Researcher: The target is the transcriptional regulatory protein, C-terminal domain protein, from Bacteroidota.

Target sequence: MSHTGIEQELSHREAEILKRLCENRNQVVNTQNILLDLWGDDSFFNSRSLHVFITKLRHKLSKDERIRIVNVRGIGYKLIIN

Starting antibody, heavy and light chains, each numbered sequentially from its own first residue: VH: QVQLQESGPGLVKPSETLSLTCTVSGGSISSRNSMWGWIRQPPGKGLEWIGSIESRGSTQYNPSLKSRVTISVDTSKNQFSLKMNSMTAADTAVYYCAREDAYYDDDDDSPSYFEIVYWGQGTLVTVSS VL: QSALTQPPSVSGAPGQRVAISCTGSSAAIDDLTDVHWYQQLPRTAPKLLIYGNSNRQSGVPDRFSGSQSGTSASLVITGLQPEDEADYFCQSYDYYLTAVVFGTGTKVTVL

A model of the two together, with the target as the first chain:
């Protein structure tokens, strides 16, 4: 992600998630892959934590209306620009 | 409906390992959206979550207890278990097994709620020499 | 600190209103977390009362209600009855600790 100010405001976990979504811009990143990579386990608790961090990222990115993080039900998350 | 029953010793010596089993009836421990948990309550005090397990074997533990707790599931017996090492007098409590539910909203792929729907009766475990 | 904070006790006469607060860190209680409430009668296991902030469990009278705002949640009992004398606990999920957390508990006394 090229928004330097956004990276300075992000928690470590938020930054790690955003990095993975940006590397796969416009493609779905599978929830299980994110969970295994960052939490080591795809438990229900970790899945909920991921959702909370995604929602926090949406709030922090909301000033740029071109950027959206969408949930693809049953699959994962996708970062869309424009 | 679903019922949970704790079993195990009521007295444990200091430094020894507590071993408890929860038997689930009226429902399957392999239910996809359920977690199976252990919670304790020292006499006259509040509730402390110990940990939870999914039927697939995935676990989460209270960070303050994680180093000495193991939770396991035996789907063939419809049971899950708690082992807690290095017991001390501070571990004297009523121990509950429980079912925690996870639900998905229409617009949300992540589970939510995590309420504890069913509780066992509780079993007092006293740590004493 | 892993517990949600509740007042140790509240009291009211029959028919009155009592409220129980539950406060936590922003990782334990916020817009995205759910707070659940349990009633524990003497010498019994806790029983689910309110789930998902404000939903009454089946069989729970409508004089019990729950709400959540900011880092705080509240259980309100209107029309207080003698059988409401019990301990009440809130519970949430702390997404940072990845842990279930309980409140410190509140004893409700009916005068």

Every structure discussed here is modelled, and every verdict on binding is a prediction resting on the score of a modelled interface, not a measurement.

Researcher: The first step is a single light-chain substitution in CDR-L3, p.Val100Ile. What happens?

Modeller: It scores above the starting design and is carried forward. Light Val100 packs against the target's Phe45, and Ile100 does the same. The contact list is unchanged, so the likely reason is modest: a slightly larger greasy side chain offers Phe45 more surface.

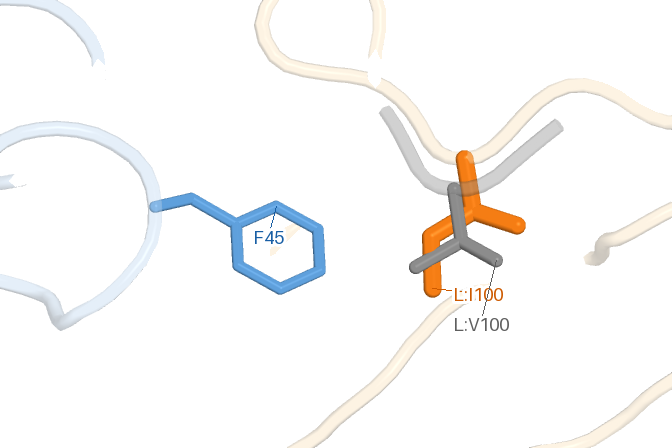
Light p.Val100Ile beside target Phe45, with the old side chain gray, the new one orange and the target blue. Throughout, dashed lines are the polar contacts of just the one model drawn; the text follows the consensus of the predictions, so the two can differ.

Researcher: Next, two substitutions together: heavy p.Phe114His in CDR-H3 and light p.Tyr93Ser in CDR-L3.

Modeller: The pair is expected to hurt binding, so the best design so far stays. Heavy Phe114 packs on target Phe44, Phe45 and Arg48; His114 keeps only Phe45. Light Tyr93 packs on Phe45 and Arg48 and hydrogen-bonds to Ser49 and the backbone of Phe45, whereas Ser93 only hydrogen-bonds to Arg48. Heavy Tyr104 newly packs on Ser47 and Arg48, without rescuing the score. Lost aromatic surface is a plausible cause, but the two changes can't be separated.

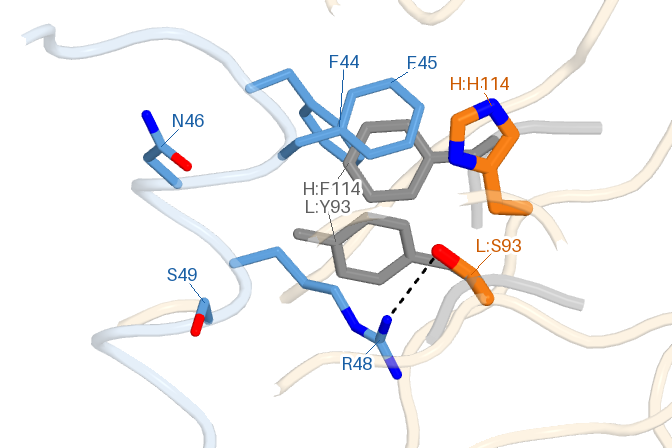
Light p.Tyr93Ser and heavy p.Phe114His near target Phe44, Phe45, Asn46, Arg48 and Ser49.

Researcher: And heavy p.Asp106Gly in CDR-H3 with light p.Leu32Pro in CDR-L1?

Modeller: That combination scores below the best design so far and is dropped. Heavy Asp106 has a backbone hydrogen bond to target Arg73, which Gly106 loses. Light Pro32 keeps its backbone hydrogen bond to Arg48 and its packing on Val52 and Thr55, but leaves Lys56. Elsewhere, heavy Asp108 gains a salt bridge with target Arg58, while heavy Arg56 loses a hydrogen bond to the backbone of Asp42. With contacts both gained and lost, the model doesn't show which change matters.

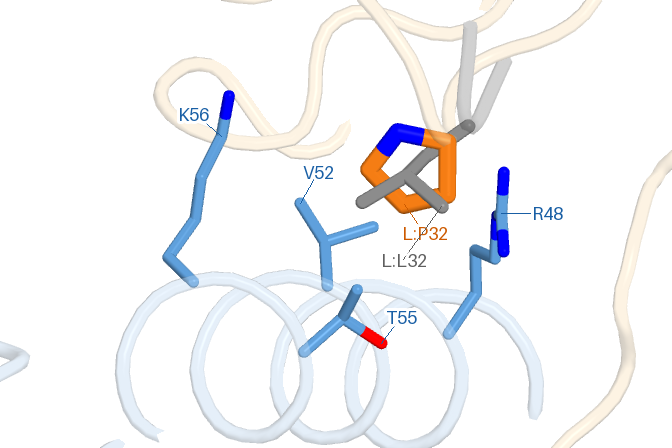
Light p.Leu32Pro near target Arg48, Val52, Thr55 and Lys56.

Researcher: Now three at once: heavy p.Gln60Tyr in CDR-H2, plus light p.Tyr95Phe and p.Ile100Ser in CDR-L3.

Modeller: Binding is expected to suffer badly, and the trio is rejected. Before the change, heavy Gln60 hydrogen-bonds to target Ser43 and Asn46 and packs on Phe45; light Tyr95 packs on Ser49, Val52, Phe53 and Lys56; light Ile100 packs on Phe45. Afterwards the model can't place the antibody reliably, so there are no new contacts to read. Small, polar Ser100 is a poor match for Phe45, but blame can't be assigned within the trio.

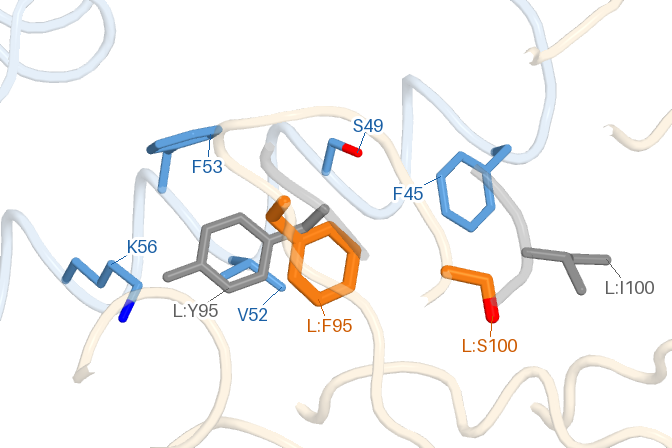
Light p.Tyr95Phe and p.Ile100Ser near target Phe45, Ser49, Val52, Phe53 and Lys56.

Researcher: Take a charge-preserving substitution, heavy p.Asp109Glu in CDR-H3.

Modeller: It scores level with the best design so far, so it isn't adopted. Heavy Asp109 packs on target Arg73, forms a salt bridge with it and hydrogen-bonds to the backbone of Gly74. Glu109 keeps the packing and the hydrogen bond, though the salt bridge is no longer modelled. Retaining the negative charge beside Arg73 probably explains the small effect.

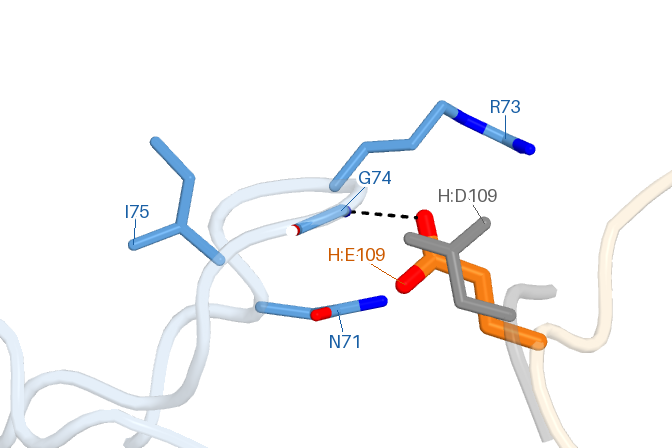
Heavy p.Asp109Glu near target Asn71, Arg73, Gly74 and Ile75.

Researcher: What about heavy p.Phe114Asn alone?

Modeller: It scores far below the best design so far and goes no further. Heavy Phe114 lies across target Phe44, Phe45 and Arg48; with Asn114 the model finds no trustworthy placement. The likely reason is that a small polar side chain can't replace the broad aromatic surface facing two phenylalanines.

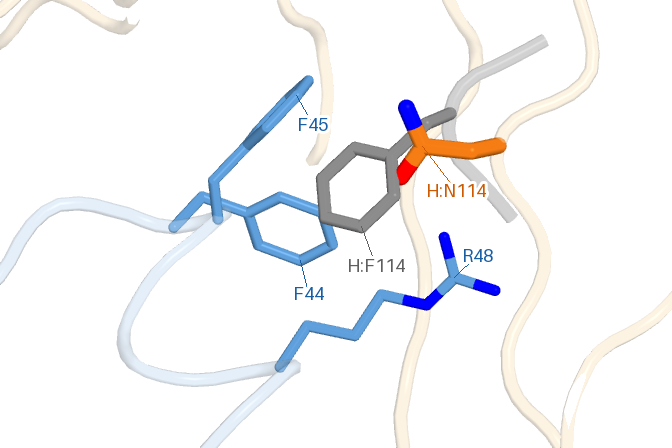
Heavy p.Phe114Asn near target Phe44, Phe45 and Arg48.

Researcher: And light p.Tyr95Phe by itself, which removes just a hydroxyl?

Modeller: It is expected to hurt, so Tyr95 stays. Yet Phe95 keeps every listed contact: the backbone hydrogen bond to target Ser49 and the packing on Ser49, Val52, Phe53 and Lys56. The contacts don't explain the drop.

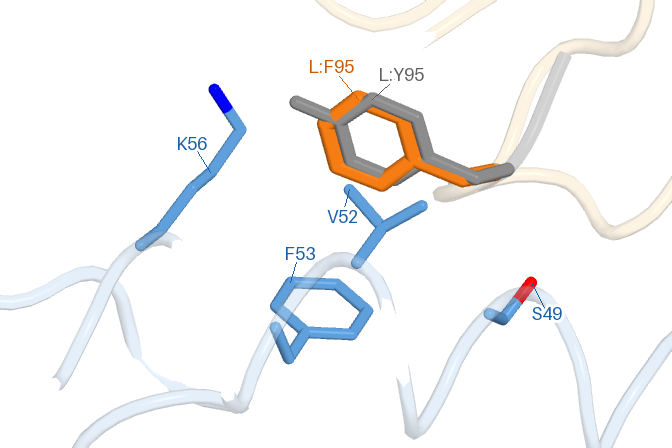
Light p.Tyr95Phe near target Ser49, Val52, Phe53 and Lys56.

Researcher: Three heavy-chain substitutions follow: p.Arg32Tyr in CDR-H1, with p.Ser110Phe and p.Ser112Gly in CDR-H3.

Modeller: No real change is predicted, and the best design so far is retained. Heavy residue 32 makes no consistent target contact in either form, and residue 112 sits only at the fringe of Arg48 before and after. At 110, Ser hydrogen-bonds to target His51 and packs on it; Phe gives up the hydrogen bond but packs on His51 and Tyr77. That exchange of polar for aromatic contact may roughly balance.

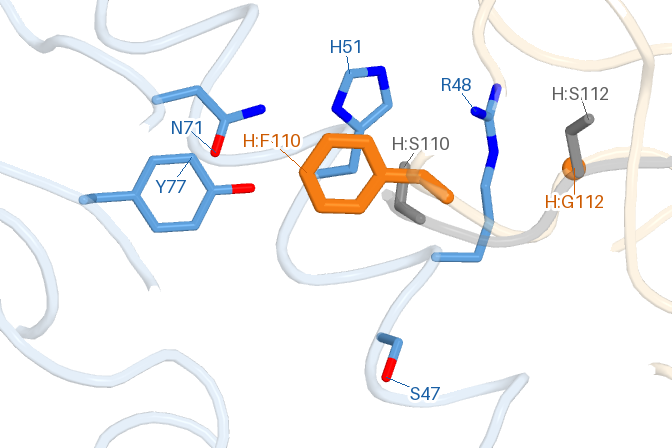
Heavy p.Ser110Phe and p.Ser112Gly near target Ser47, Arg48, His51, Asn71 and Tyr77.

Researcher: Then heavy p.Ser52Asp in CDR-H2.

Modeller: A large loss is predicted, and Ser52 remains. It has only marginal contact with target Phe45, yet with Asp52 the model no longer settles on a dependable pose. A negative charge placed near a greasy aromatic residue is a reasonable suspect, though without a pose that stays a guess.

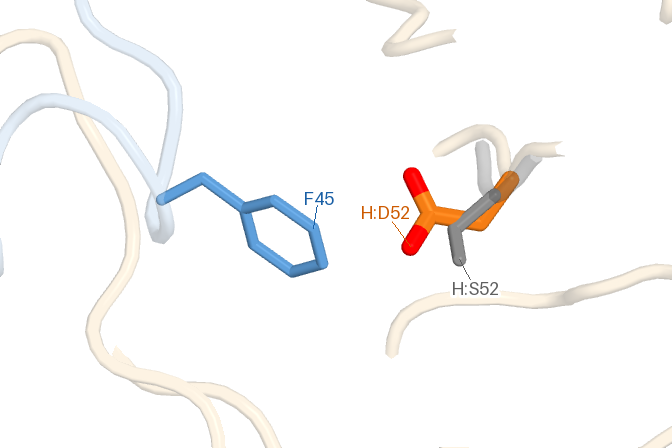
Heavy p.Ser52Asp near target Phe45, with the variant laid onto the earlier design's pose.

Researcher: Heavy p.Arg56Ser, also in CDR-H2?

Modeller: This scores below the best design so far and isn't kept. Heavy Arg56 forms a salt bridge with target Asp42 and hydrogen-bonds to its backbone; Ser56 makes no consistent contact. Heavy Asp108 gains a salt bridge with target Arg58, but that doesn't make up the difference. The simplest inference is that Asp42 loses its positively charged partner.

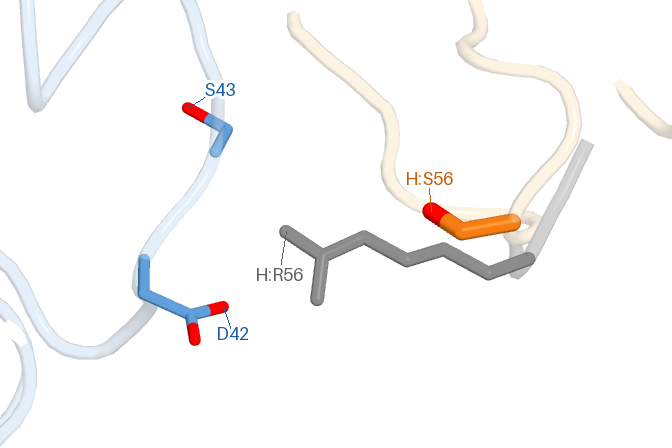
Heavy p.Arg56Ser near target Asp42 and Ser43.

Researcher: Two positions earlier, heavy p.Glu54His.

Modeller: It is expected to hurt, so Glu54 stays. Glu54 packs on target Ser43 and Phe44 and hydrogen-bonds to the backbone of Phe44. His54 holds none of this, and heavy Arg56 loses its contacts with Asp42 too. Losing both sets of contacts probably accounts for the lower score.

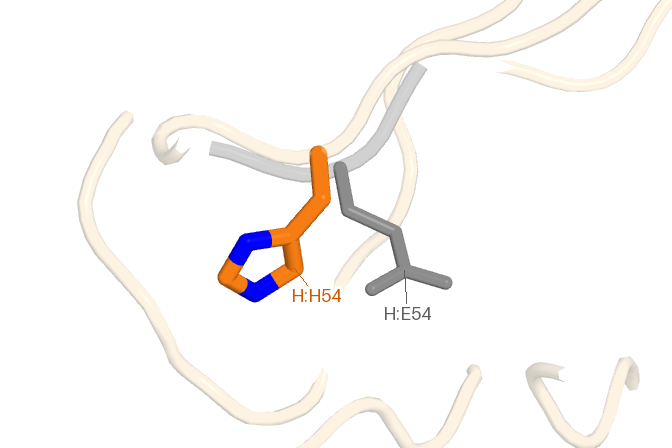
Heavy p.Glu54His, with the old binder laid onto the new pose and no target residue close enough to be drawn.

Researcher: Back in CDR-H3, heavy p.Asp106Glu together with p.Ser112Arg.

Modeller: The pair scores above the best design so far and replaces it. The contacts give a mixed account. Glu106 loses the backbone hydrogen bond that Asp106 makes to target Arg73. Arg112 now packs on target Arg48, which Ser112 hardly reaches, despite the two like charges lying close together. The added packing may help, but neither substitution is tested alone.

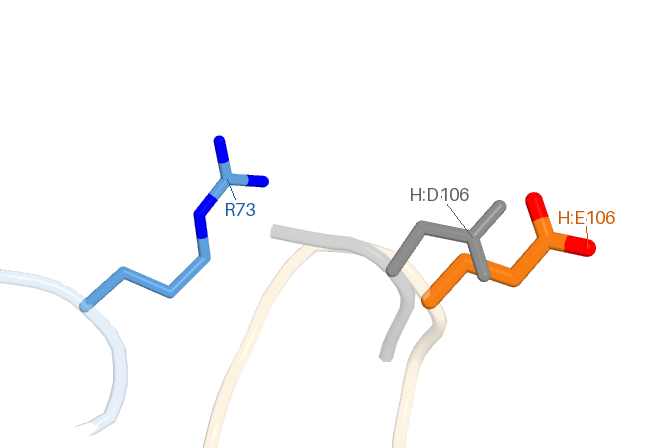
Heavy p.Asp106Glu near target Arg73.

Researcher: On that new design, heavy p.Asp108Glu.

Modeller: It is expected to help, and it becomes the best design so far. Asp108 lies at the margin of target His51. Glu108 packs on His51, hydrogen-bonds to it through both side chain and backbone, and forms a salt bridge with Arg48. Heavy Glu106 also gains a salt bridge with Arg73, while heavy Tyr104 loses its packing on Phe44. The longer acid's reach to positively charged Arg48 is the likeliest gain.

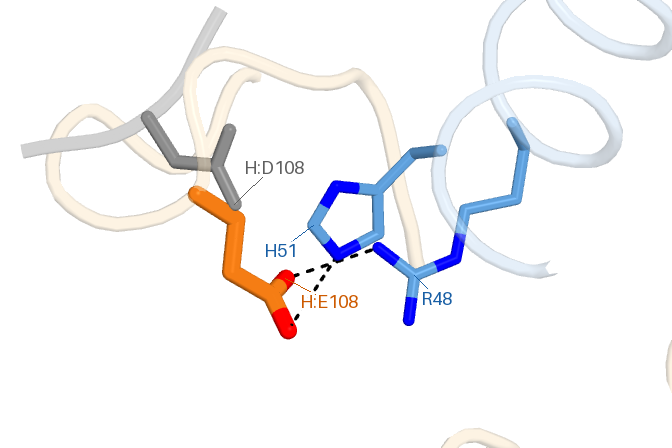
Heavy p.Asp108Glu near target Arg48 and His51.

Researcher: Next come heavy p.Phe114Val and light p.Tyr95Phe together.

Modeller: They score far below the best design so far and are discarded. No reliable pose emerges, so the contacts of heavy Phe114 with target Phe44, Phe45 and Arg48, and those of light Tyr95 around Ser49 and Val52, can't be followed. Light Phe95 alone costs less on an earlier design, so Val114 may be the heavier burden: it is greasy but smaller, and not aromatic. The pairing leaves that unproven.

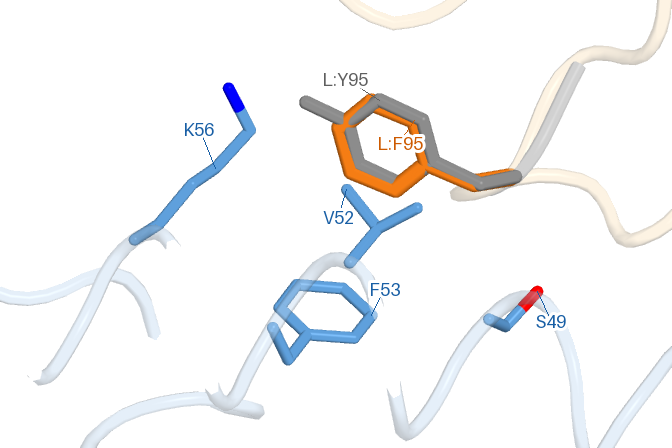
Light p.Tyr95Phe near target Ser49, Val52, Phe53 and Lys56.

Researcher: Three more: heavy p.Gln60Asp, light p.Tyr95Pro and light p.Thr98Val.

Modeller: Together they score above the best design so far and are carried forward. Heavy Asp60 keeps Gln60's hydrogen bond to target Ser43 and its packing on Phe45. Light Pro95 keeps the backbone hydrogen bond to Ser49 and the packing on Ser49 and Val52, but gives up Phe53 and Lys56. Light Val98 packs on Phe45, where Thr98 has only slight contact. Light Tyr93 loses its hydrogen bond to Ser49. Val98's greasy match to Phe45 is a plausible contributor, not an isolated one.

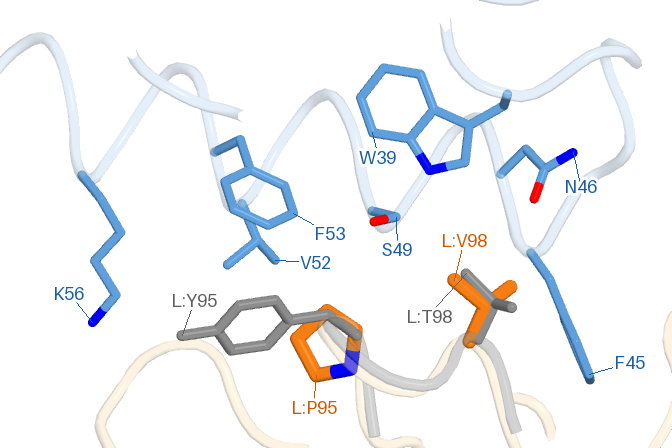
Light p.Tyr95Pro and p.Thr98Val near target Trp39, Phe45, Asn46, Ser49, Val52, Phe53 and Lys56.

Researcher: And heavy p.Asp60Ile on top of that?

Modeller: It scores far below the best design so far, so Asp60 stays. Ile60 still packs on target Ser43 and Phe45 but loses the hydrogen bond to Ser43, which a purely greasy side chain can't make. Light Tyr93 regains its hydrogen bond to Ser49, to no overall benefit. The lost polar contact is the probable reason.

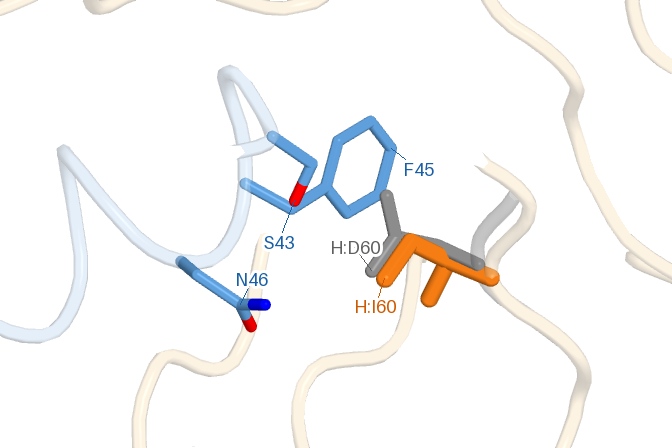
Heavy p.Asp60Ile near target Ser43, Phe45 and Asn46.

Researcher: Where does that leave the overall best?

Modeller: It is the design carrying heavy Asp60, Glu106, Glu108 and Arg112 with light Pro95, Val98 and Ile100. It is predicted to be far better than the start, with a confidently modelled interface.

Final design: VH: QVQLQESGPGLVKPSETLSLTCTVSGGSISSRNSMWGWIRQPPGKGLEWIGSIESRGSTDYNPSLKSRVTISVDTSKNQFSLKMNSMTAADTAVYYCAREDAYYDEDEDSPRYFEIVYWGQGTLVTVSS VL: QSALTQPPSVSGAPGQRVAISCTGSSAAIDDLTDVHWYQQLPRTAPKLLIYGNSNRQSGVPDRFSGSQSGTSASLVITGLQPEDEADYFCQSYDPYLVAIVFGTGTKVTVL

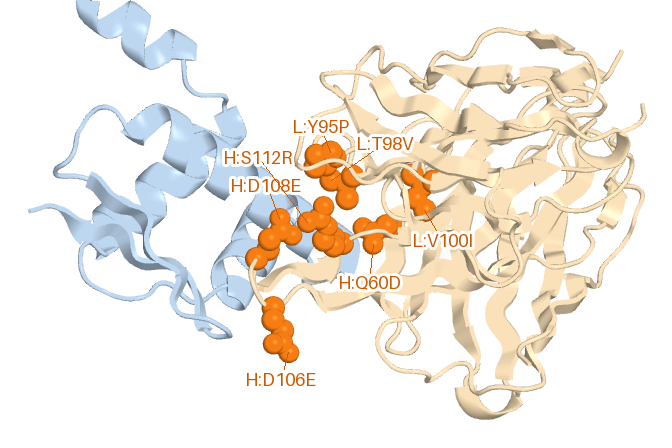
The whole final complex, target pale blue and binder pale orange, with side chains that differ from the start as orange spheres.

Researcher: So what does this target want from a binder?

Modeller: The predictions favor greasy and aromatic side chains around target Phe44 and Phe45. Heavy Phe114 is the clearest case: Asn alone scores far lower, and His and Val fare poorly in combinations. Light Ile100 suits Phe45, and light Val98 may too.

Around that core, they favor matched polar groups. Heavy Arg56 should stay positive for Asp42, and heavy Glu54 should keep its hold on Phe44. Heavy Glu108 suits Arg48 and His51, while an acid at heavy 109 suits Arg73. Heavy 60 needs a side chain that can hydrogen-bond to Ser43: Gln and Asp are both tolerated, Ile is not.

What to avoid is a negative charge at heavy 52, near Phe45, or a loss of aromatic bulk at heavy 114. Light 95 remains puzzling: Phe alone hurts, while Pro appears in a better design alongside two other substitutions. The benefit of heavy Arg112 is likewise unproven on its own.